Antibody Fv variants against a helix-turn-helix DNA binding domain protein

The antibody Fv covered a largely helical surface of its target, a helix-turn-helix DNA binding domain protein. The helices and adjoining loops presented several tyrosines, a phenylalanine and a proline, interspersed with polar and charged side chains. All structures were modeled, and the effects on binding are computed estimates that have not been tested in experiments.

Target sequence: MTTTETRPLHVIAREIRKTWPKVYFGAVPYLEAMAALGSVHDNYGYDSGDSIVRYFLSNASTWRGEDARRIKAELKAMVK

Starting design: VH: QVQLQESGPGLVKPSETLSLTCTVSGFSINVHLWHWVRQAPGKGLEWLGVITGRGITKYNTPFTSRLTISVDTSKNQFSLKLSSVTAADTAVYYCARWGERPLDHWGQGTLVTVSS VL: EIVLTQSPDFQSVTPKEKVTITCRASQSVDKLLHWYQQKPDQSPKLLIKHASTLESGIPSRFSGSGSGTDFTLTINSLEAEDAATYYCQQTYKFPLTFGQGTKLEIK

The predicted pose of the binder on its target:
């Protein structure tokens, strides 16, 4: 059985900021929270990292392009 | 379950400051976007502004000189102050949350009347 | 600022009929257009998010469509409890704005 290696959320958050020049304001709080997390299993206050990622994805619909598709797919694979 | 509750004086004199607090329960105010919306009697909904748990605000253009929204994370509350009020500021004031879904939780609203 | 114009302002309707409410944006809002229902003396309730996604617990007779500048809320087979005022809202750009509202009454 092969386990898929996952990047830390804070690494992904840095790439999002580089590839999404003007982050949609509705996604900003969740992107900032991801920057403080290692994985979807970490907690951010009362929220799980899993929830933070789902909140980000729900607010990222205007982010389009090849980078957006790739990174969103990576994040979706991490959450239920 | 997330609940939002507005509180504050129901009557404010012209030229004074309208002050309201929204108490949030069942959820931490540190995450999400926290909004104030108002509705004058018989009129439509008007967005006033938003605050994050870290205190970052955005205000609707007509209110930028009169409106202050603040957050107190230790009390799980956010607040509105609107200075120099007139009769045109008479409205039901709602607090609301934007989370996974736009404005998915609303308080019950509180009527504020501006009158001598 | 993005102005949302709803049509009609008011409509008196017979139960079981199909009702269509439109919302036109002064510039593209992508799919970031949402619909709310407000009954007398109540807070608004989210019905439809992102143009077409039905909020949990909302009856399937409600649907939404559109993208860009032209959006539609449809109520298939109106029920008496649907008498309310309906608002569209855009969240594409600050300041957030609402349509002026559409009031539905039962004949």
């Amino acid at each position: 059985m092969t386990t898929t290696e996952t990047r830390p959320l804070h690494v992904i958050a840095r790439e999002i900021r580089k590839t999404w020049p003007k982050v949609y304001f509705g996604a900003v709080p969740y992107l900032e929270a991801m920057a403080a997390l290692g994985s979807v299993h970490d907690n951010y206050g009362y929220d799980s990292g899993d929830s933070i990622v789902r909140y980000f994805l729900s607010n990222a619909s205007t982010w389009r392009g090849e980078d957006a598709r790739r990174i969103k797919a990576e994040l979706k694979a991490m959450v239920k | 379950q997330v609940q939002l509750q507005e509180s504050g004086p129901g009557l404010v004199k012209p030229s004074e400051t309208l002050s309201l607090t929204c108490t949030v329960s069942g959820f931490s105010i540190n995450v999400h976007l926290w909004h104030w919306v108002r509705q004058a009697p018989g009129k439509g909904l008007e967005w006033l502004g938003v605050i994050t748990g870290r205190g970052i605000t955005k205000y609707n253009t007509p209110f930028t000189s009169r409106l202050t929204i603040s957050v107190d994370t230790s009390k799980n509350q956010f607040s509105l102050k609107l200075s120099s009020v007139t009769a045109a500021d008479t409205a039901v004031y709602y607090c609301a949350r934007w989370g996974e879904r736009p404005l998915d939780h609303w308080g019950q609203g509180t009527l504020v009347t501006v009158s001598s | 600022e993005i102005v949302l114009t709803q049509s009609p302002d008011f409509q008196s309707v017979t139960p079981k009929e199909k009702v269509t409410i439109t919302c036109r944006a002064s510039q593209s809002v992508d799919k970031l257009l949402h619909w709310y229902q407000q009954k007398p003396d109540q807070s608004p309730k989210l019905l439809i998010k992102h143009a077409s996604t039905l909020e949990s617990g909302i009856p399937s007779r409600f649907s939404g469509s559109g993208s860009g500048t032209d959006f539609t809320l449809t109520i298939n087979s109106l029920e008496a409890e649907d008498a309310a005022t309906y608002y569209c809202q855009q969240t594409y750009k600050f300041p957030l704005t609402f349509g002026q509202g559409t009031k539905l009454e039962i004949k």

Binder residues carry the prefix H: for the heavy chain or L: for the light chain, and target residues have no prefix. Numbering is sequential along each chain. Each trial was made on, and compared with, the current lead, meaning the best design up to that point.

1. H:Val31→Lys was predicted to diminish binding. In CDR-H1, the valine had rested against Tyr30 and Tyr44. Lysine stayed against Tyr44, hydrogen-bonded to its backbone and formed a salt bridge with Asp47, but left Tyr30. The new polar contacts apparently did not make up for the lost nonpolar fit, and the starting design remained the current lead.

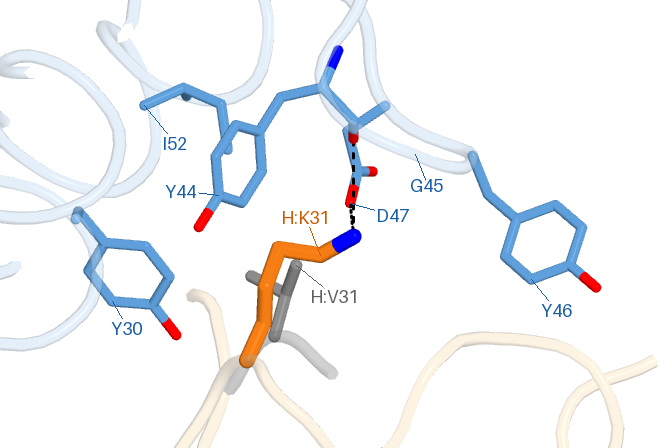
H:Val31→Lys is shown with the old side chain in gray, the new one in orange and target residues, including Tyr30, Tyr44 and Asp47, in blue. The close-ups each come from a single predicted structure, whose polar contacts are dashed; the text follows the consensus of the predictions, so the two can differ.

2. L:Asp30→Gln left predicted affinity about the same and was not kept. The CDR-L1 aspartate had formed a salt bridge with Arg64, whereas the neutral glutamine only grazed Thr62 and Arg64. That charge pair probably contributed little, as is common where water competes for both partners.

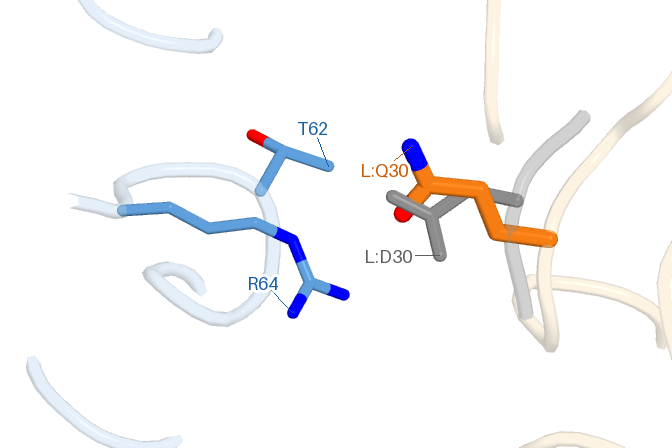
L:Asp30→Gln is shown beside the target's Thr62 and Arg64.

3. L:Leu32→Ala scored about level with the current lead. Shortening this CDR-L1 side chain removed its packing against Tyr24 and Thr62, and L:Thr91 lost a hydrogen bond to Tyr24. Meanwhile H:Val50 gained contact with Phe25 and L:Phe94 with Tyr24, which may have offset the losses. Leucine was retained.

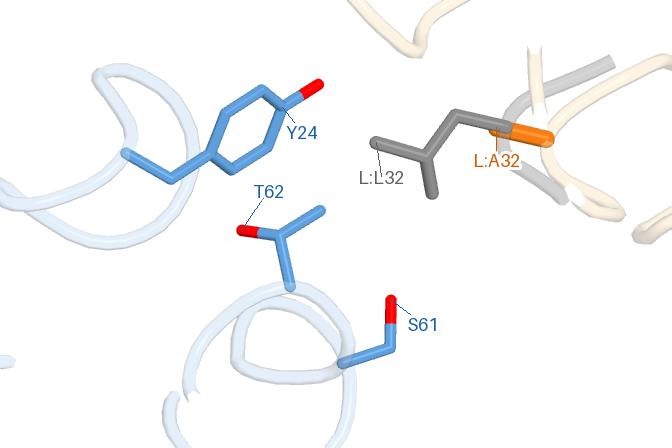
L:Leu32→Ala appears with target residues Tyr24, Ser61 and Thr62.

4. L:Tyr92→Leu ranked higher and became the current lead. The CDR-L3 tyrosine had lain against Thr62, while the smaller leucine only brushed Tyr24, Phe25 and Thr62. An aromatic ring seemed unnecessary here, although the contacts did not explain the gain.

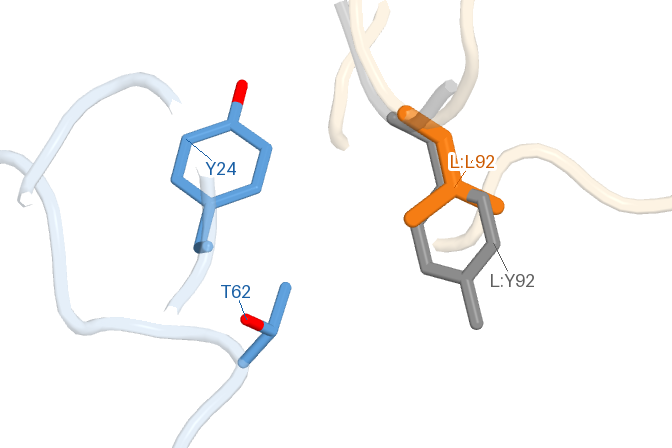
L:Tyr92→Leu is drawn with the target's Tyr24 and Thr62.

5. With H:Val31→Tyr, predicted affinity fell, so valine stayed. The tyrosine lay against Tyr44, Asp47 and Ile52 and hydrogen-bonded to Asp47, but gave up the contact with Tyr30. Lysine had made a similar exchange, suggesting that a compact nonpolar group touching both Tyr30 and Tyr44 suited this site better than a larger one reaching Asp47.

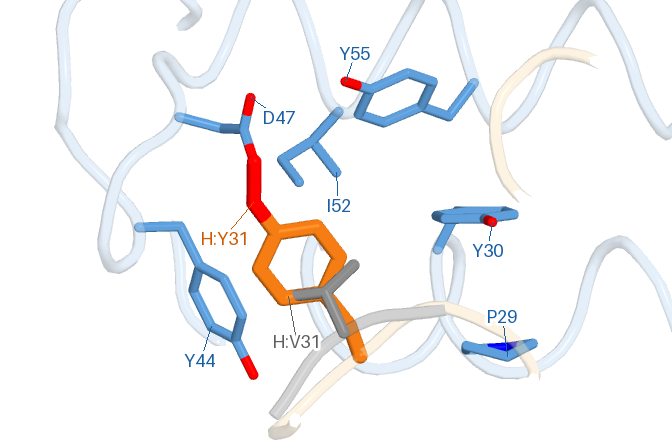
H:Val31→Tyr is shown among target residues including Tyr30, Tyr44, Asp47 and Ile52.

6. H:Arg54→Lys made no appreciable difference to predicted binding. Both side chains at this CDR-H2 position formed a salt bridge with Glu32, so the lysine's amino group seemed an adequate substitute for the arginine's guanidinium. The current lead kept arginine.

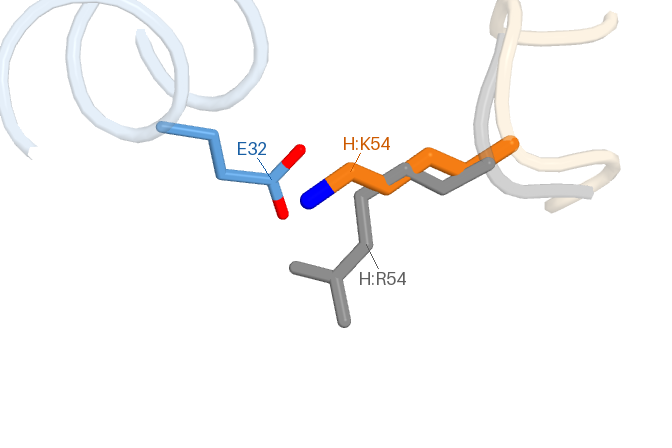
H:Arg54→Lys appears next to the target's Glu32.

7. H:Arg54→Met scored far below the current lead and was dropped. Methionine, long and flexible but uncharged, lost the salt bridge and made only glancing contact with Glu32. Taken with the tolerated lysine, this pointed to positive charge as the important property at this position.

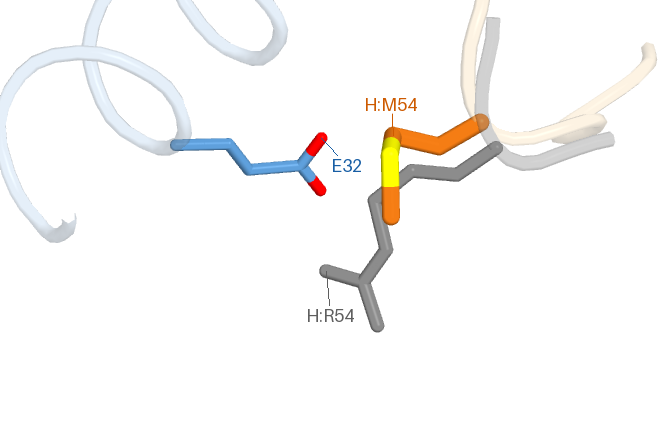
H:Arg54→Met is drawn with Glu32 of the target.

8. H:His32→Phe ranked about equal to the current lead and was not adopted. Phenylalanine preserved this CDR-H1 residue's packing against Tyr30 and Tyr55 but could not replace its hydrogen bond to Tyr30. Elsewhere, H:Glu100 gained a hydrogen bond to Ser58. Either the ring packing mattered most, or the new bond compensated for the old.

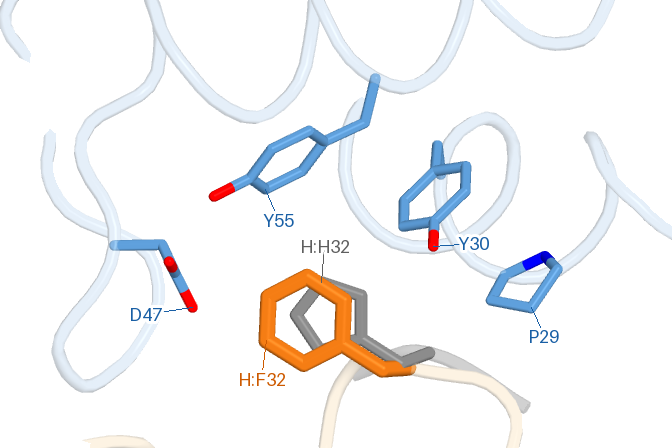
H:His32→Phe is shown with target residues Pro29, Tyr30, Asp47 and Tyr55.

9. H:Ile56→Arg was predicted to boost binding and was carried forward. The CDR-H2 isoleucine had made no consistent contact with the target. Arginine lay along Phe25 and Val28 and added a second salt bridge to Glu32, while H:Thr52 settled against Phe25 and Pro29, and H:Arg54 against Glu32. These gains apparently outweighed the nearby positive charge of Arg17, a lost backbone hydrogen bond from H:Gly99 to Tyr30, and the loss of L:Leu32 packing against Tyr24 and Thr62.

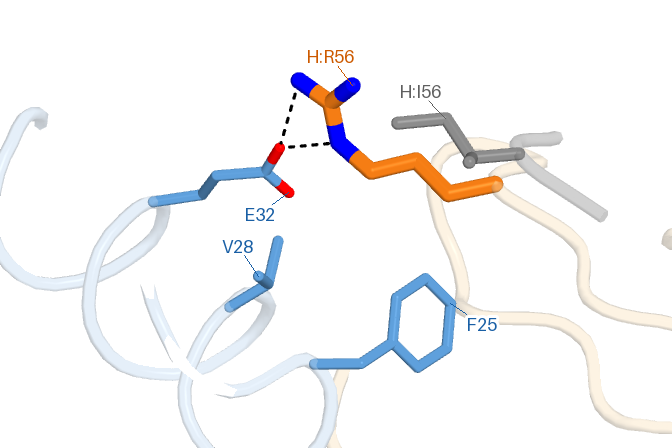
H:Ile56→Arg appears with the target's Phe25, Val28 and Glu32.

10. Predicted affinity rose with H:Trp98→Ser, and the mutation joined the current lead. The CDR-H3 tryptophan had contacted Tyr24 and hydrogen-bonded to Asn59, whereas serine scarcely reached Tyr30. However, H:Gly99 regained its backbone bond to Tyr30, H:His32 hydrogen-bonded to Asp47 and H:Glu100 packed against Ser58. H:Val31 lost contact with Ile52, and L:Thr91 its backbone bond to Tyr24. Removing the bulky ring may have let the neighboring heavy-chain residues seat better.

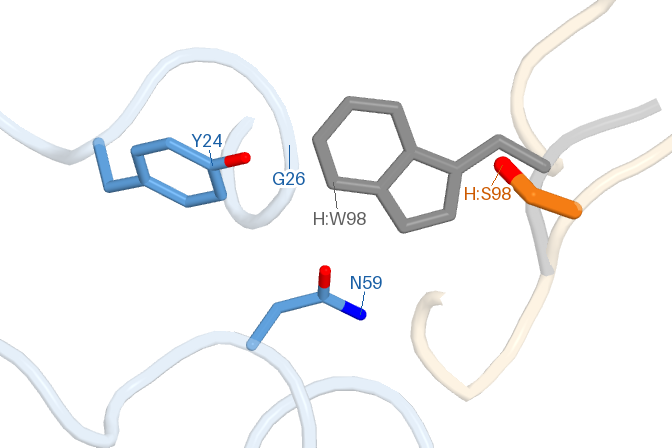
H:Trp98→Ser is drawn with target residues Tyr24, Gly26 and Asn59.

11. H:Arg101→Lys ranked far lower, and arginine was retained. This CDR-H3 arginine had lain against Tyr24 and hydrogen-bonded to both Tyr24 and Ser61. Lysine touched Tyr24 and Asn59 but made neither bond, and H:Leu33 lost contact with Phe25. Since the charge was unchanged, the likely cause was loss of the flat guanidinium group, which can donate hydrogen bonds in several directions.

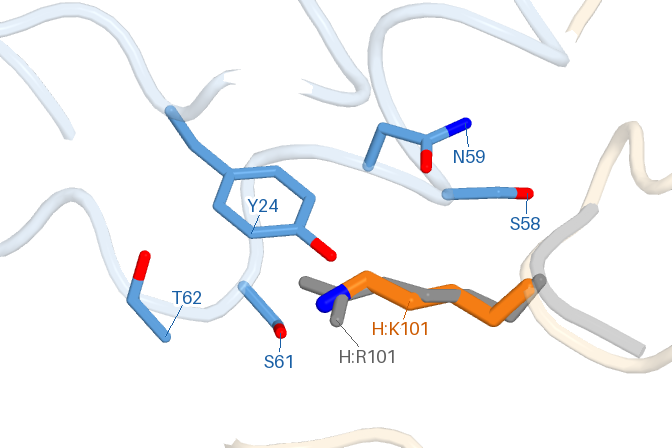
H:Arg101→Lys is shown among target residues including Tyr24, Asn59 and Ser61.

12. After L:Leu32→Asn, predicted affinity was essentially unchanged, and leucine stayed. By this stage the leucine only skimmed Ser61, and asparagine did the same. Together with the earlier alanine, this suggested that neither size nor polarity mattered much at this CDR-L1 position.

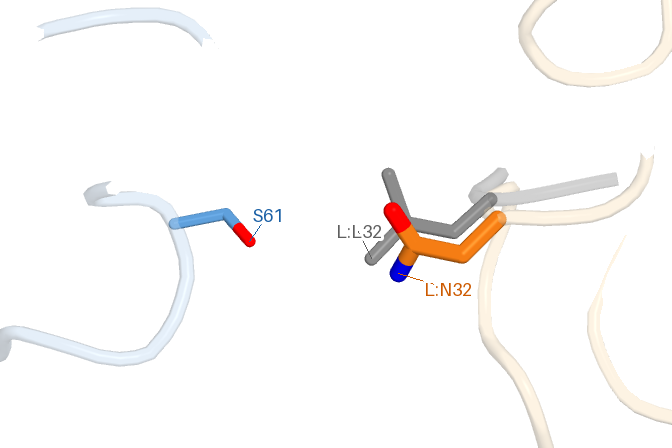
L:Leu32→Asn appears beside the target's Ser61.

13. H:Ser28→Trp scored on a par with the current lead and was not kept. The CDR-H1 serine had hardly met Tyr46, while tryptophan spread across Tyr44, Gly45 and Tyr46. Covering more of this target loop brought no predicted benefit, for reasons the contacts did not reveal.

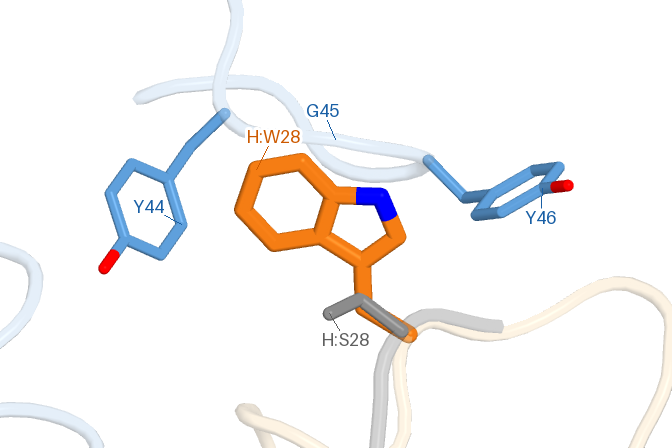
H:Ser28→Trp is drawn with the target's Tyr44, Gly45 and Tyr46.

14. H:Arg101→Glu was predicted to diminish binding and was set aside. Glutamate kept a hydrogen bond to Tyr24 and touched Asn59, but lost the Tyr24 packing and the Ser61 bond. L:Thr91 regained its backbone bond to Tyr24. Reversing the charge cost less than conserving it with lysine had, so hydrogen bonding and shape probably counted for more than charge here.

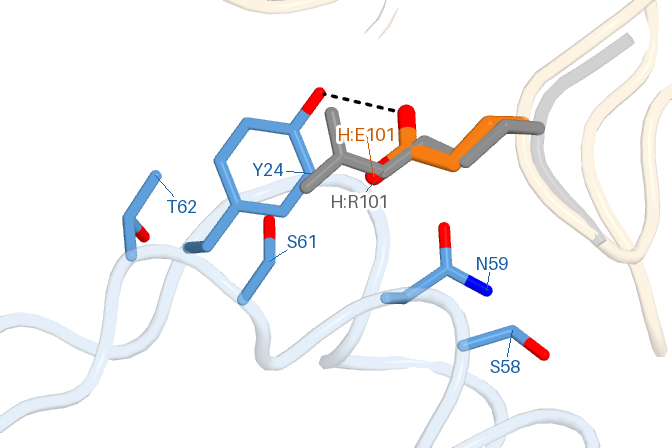
H:Arg101→Glu appears among target residues including Tyr24, Asn59 and Ser61.

15. With H:Val50→Tyr, predicted affinity fell sharply, leaving the current lead unchanged. Both residues contacted Phe25 from CDR-H2, but with tyrosine H:Thr52 lost Phe25, H:Leu33 lost Gly26 and H:His32 lost its hydrogen bond to Asp47. H:Ser28 gained contact with Tyr46, and L:Thr91 a backbone bond to Tyr24. The larger ring probably crowded the area around Phe25 and displaced its neighbors.

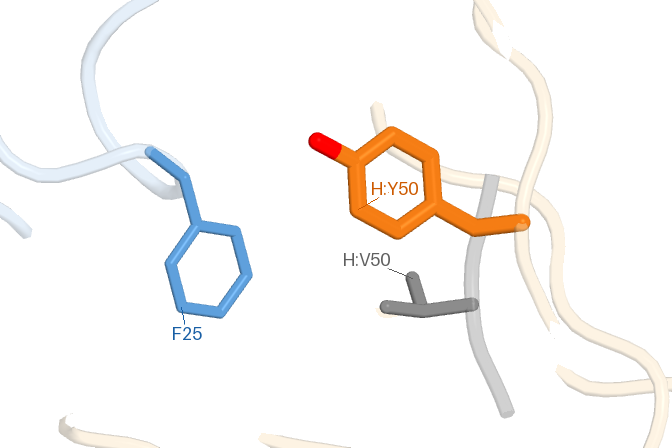
H:Val50→Tyr is shown beside the target's Phe25.

The best design overall carried L:Tyr92→Leu + H:Ile56→Arg + H:Trp98→Ser. It ranked far higher than the starting design, and its interface was predicted with confidence.

Final design: VH: QVQLQESGPGLVKPSETLSLTCTVSGFSINVHLWHWVRQAPGKGLEWLGVITGRGRTKYNTPFTSRLTISVDTSKNQFSLKLSSVTAADTAVYYCARSGERPLDHWGQGTLVTVSS VL: EIVLTQSPDFQSVTPKEKVTITCRASQSVDKLLHWYQQKPDQSPKLLIKHASTLESGIPSRFSGSGSGTDFTLTINSLEAEDAATYYCQQTLKFPLTFGQGTKLEIK

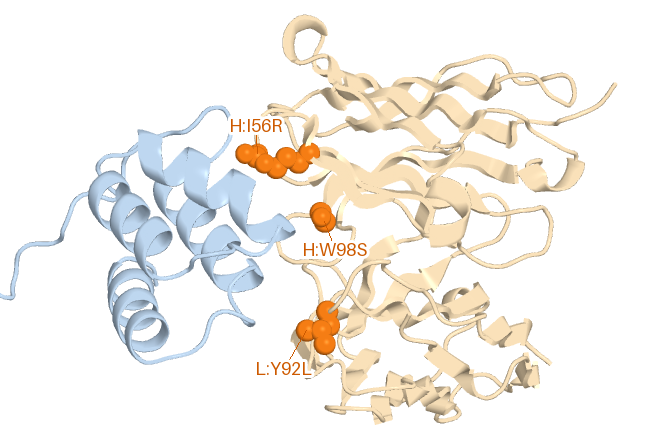
The whole final complex is shown with the target in pale blue, the binder in pale orange and the side chains that differ from the start as orange spheres.

The predictions favored an interface carried mainly by the heavy chain. H:Leu33, H:Val50, H:Thr52, H:Arg56 and H:Lys58 surrounded Phe25, joined by L:Phe94. Glu32 called for positive partners: arginine or lysine at H:54, and arginine at H:56. Around Tyr30, the models preferred a compact nonpolar residue at H:31 and accepted either ring tried at H:32, with the H:Gly99 backbone bonding to Tyr30 and Asn59. They also favored arginine at H:101 to bridge Tyr24 and Ser61, a small serine at H:98 and leucine over tyrosine at L:92. Positions H:28, L:30 and L:32 tolerated the mutations tried. The changes predicted to be worth avoiding were larger side chains at H:31 or H:50, loss of the charge at H:54, and replacement of H:Arg101, even by lysine.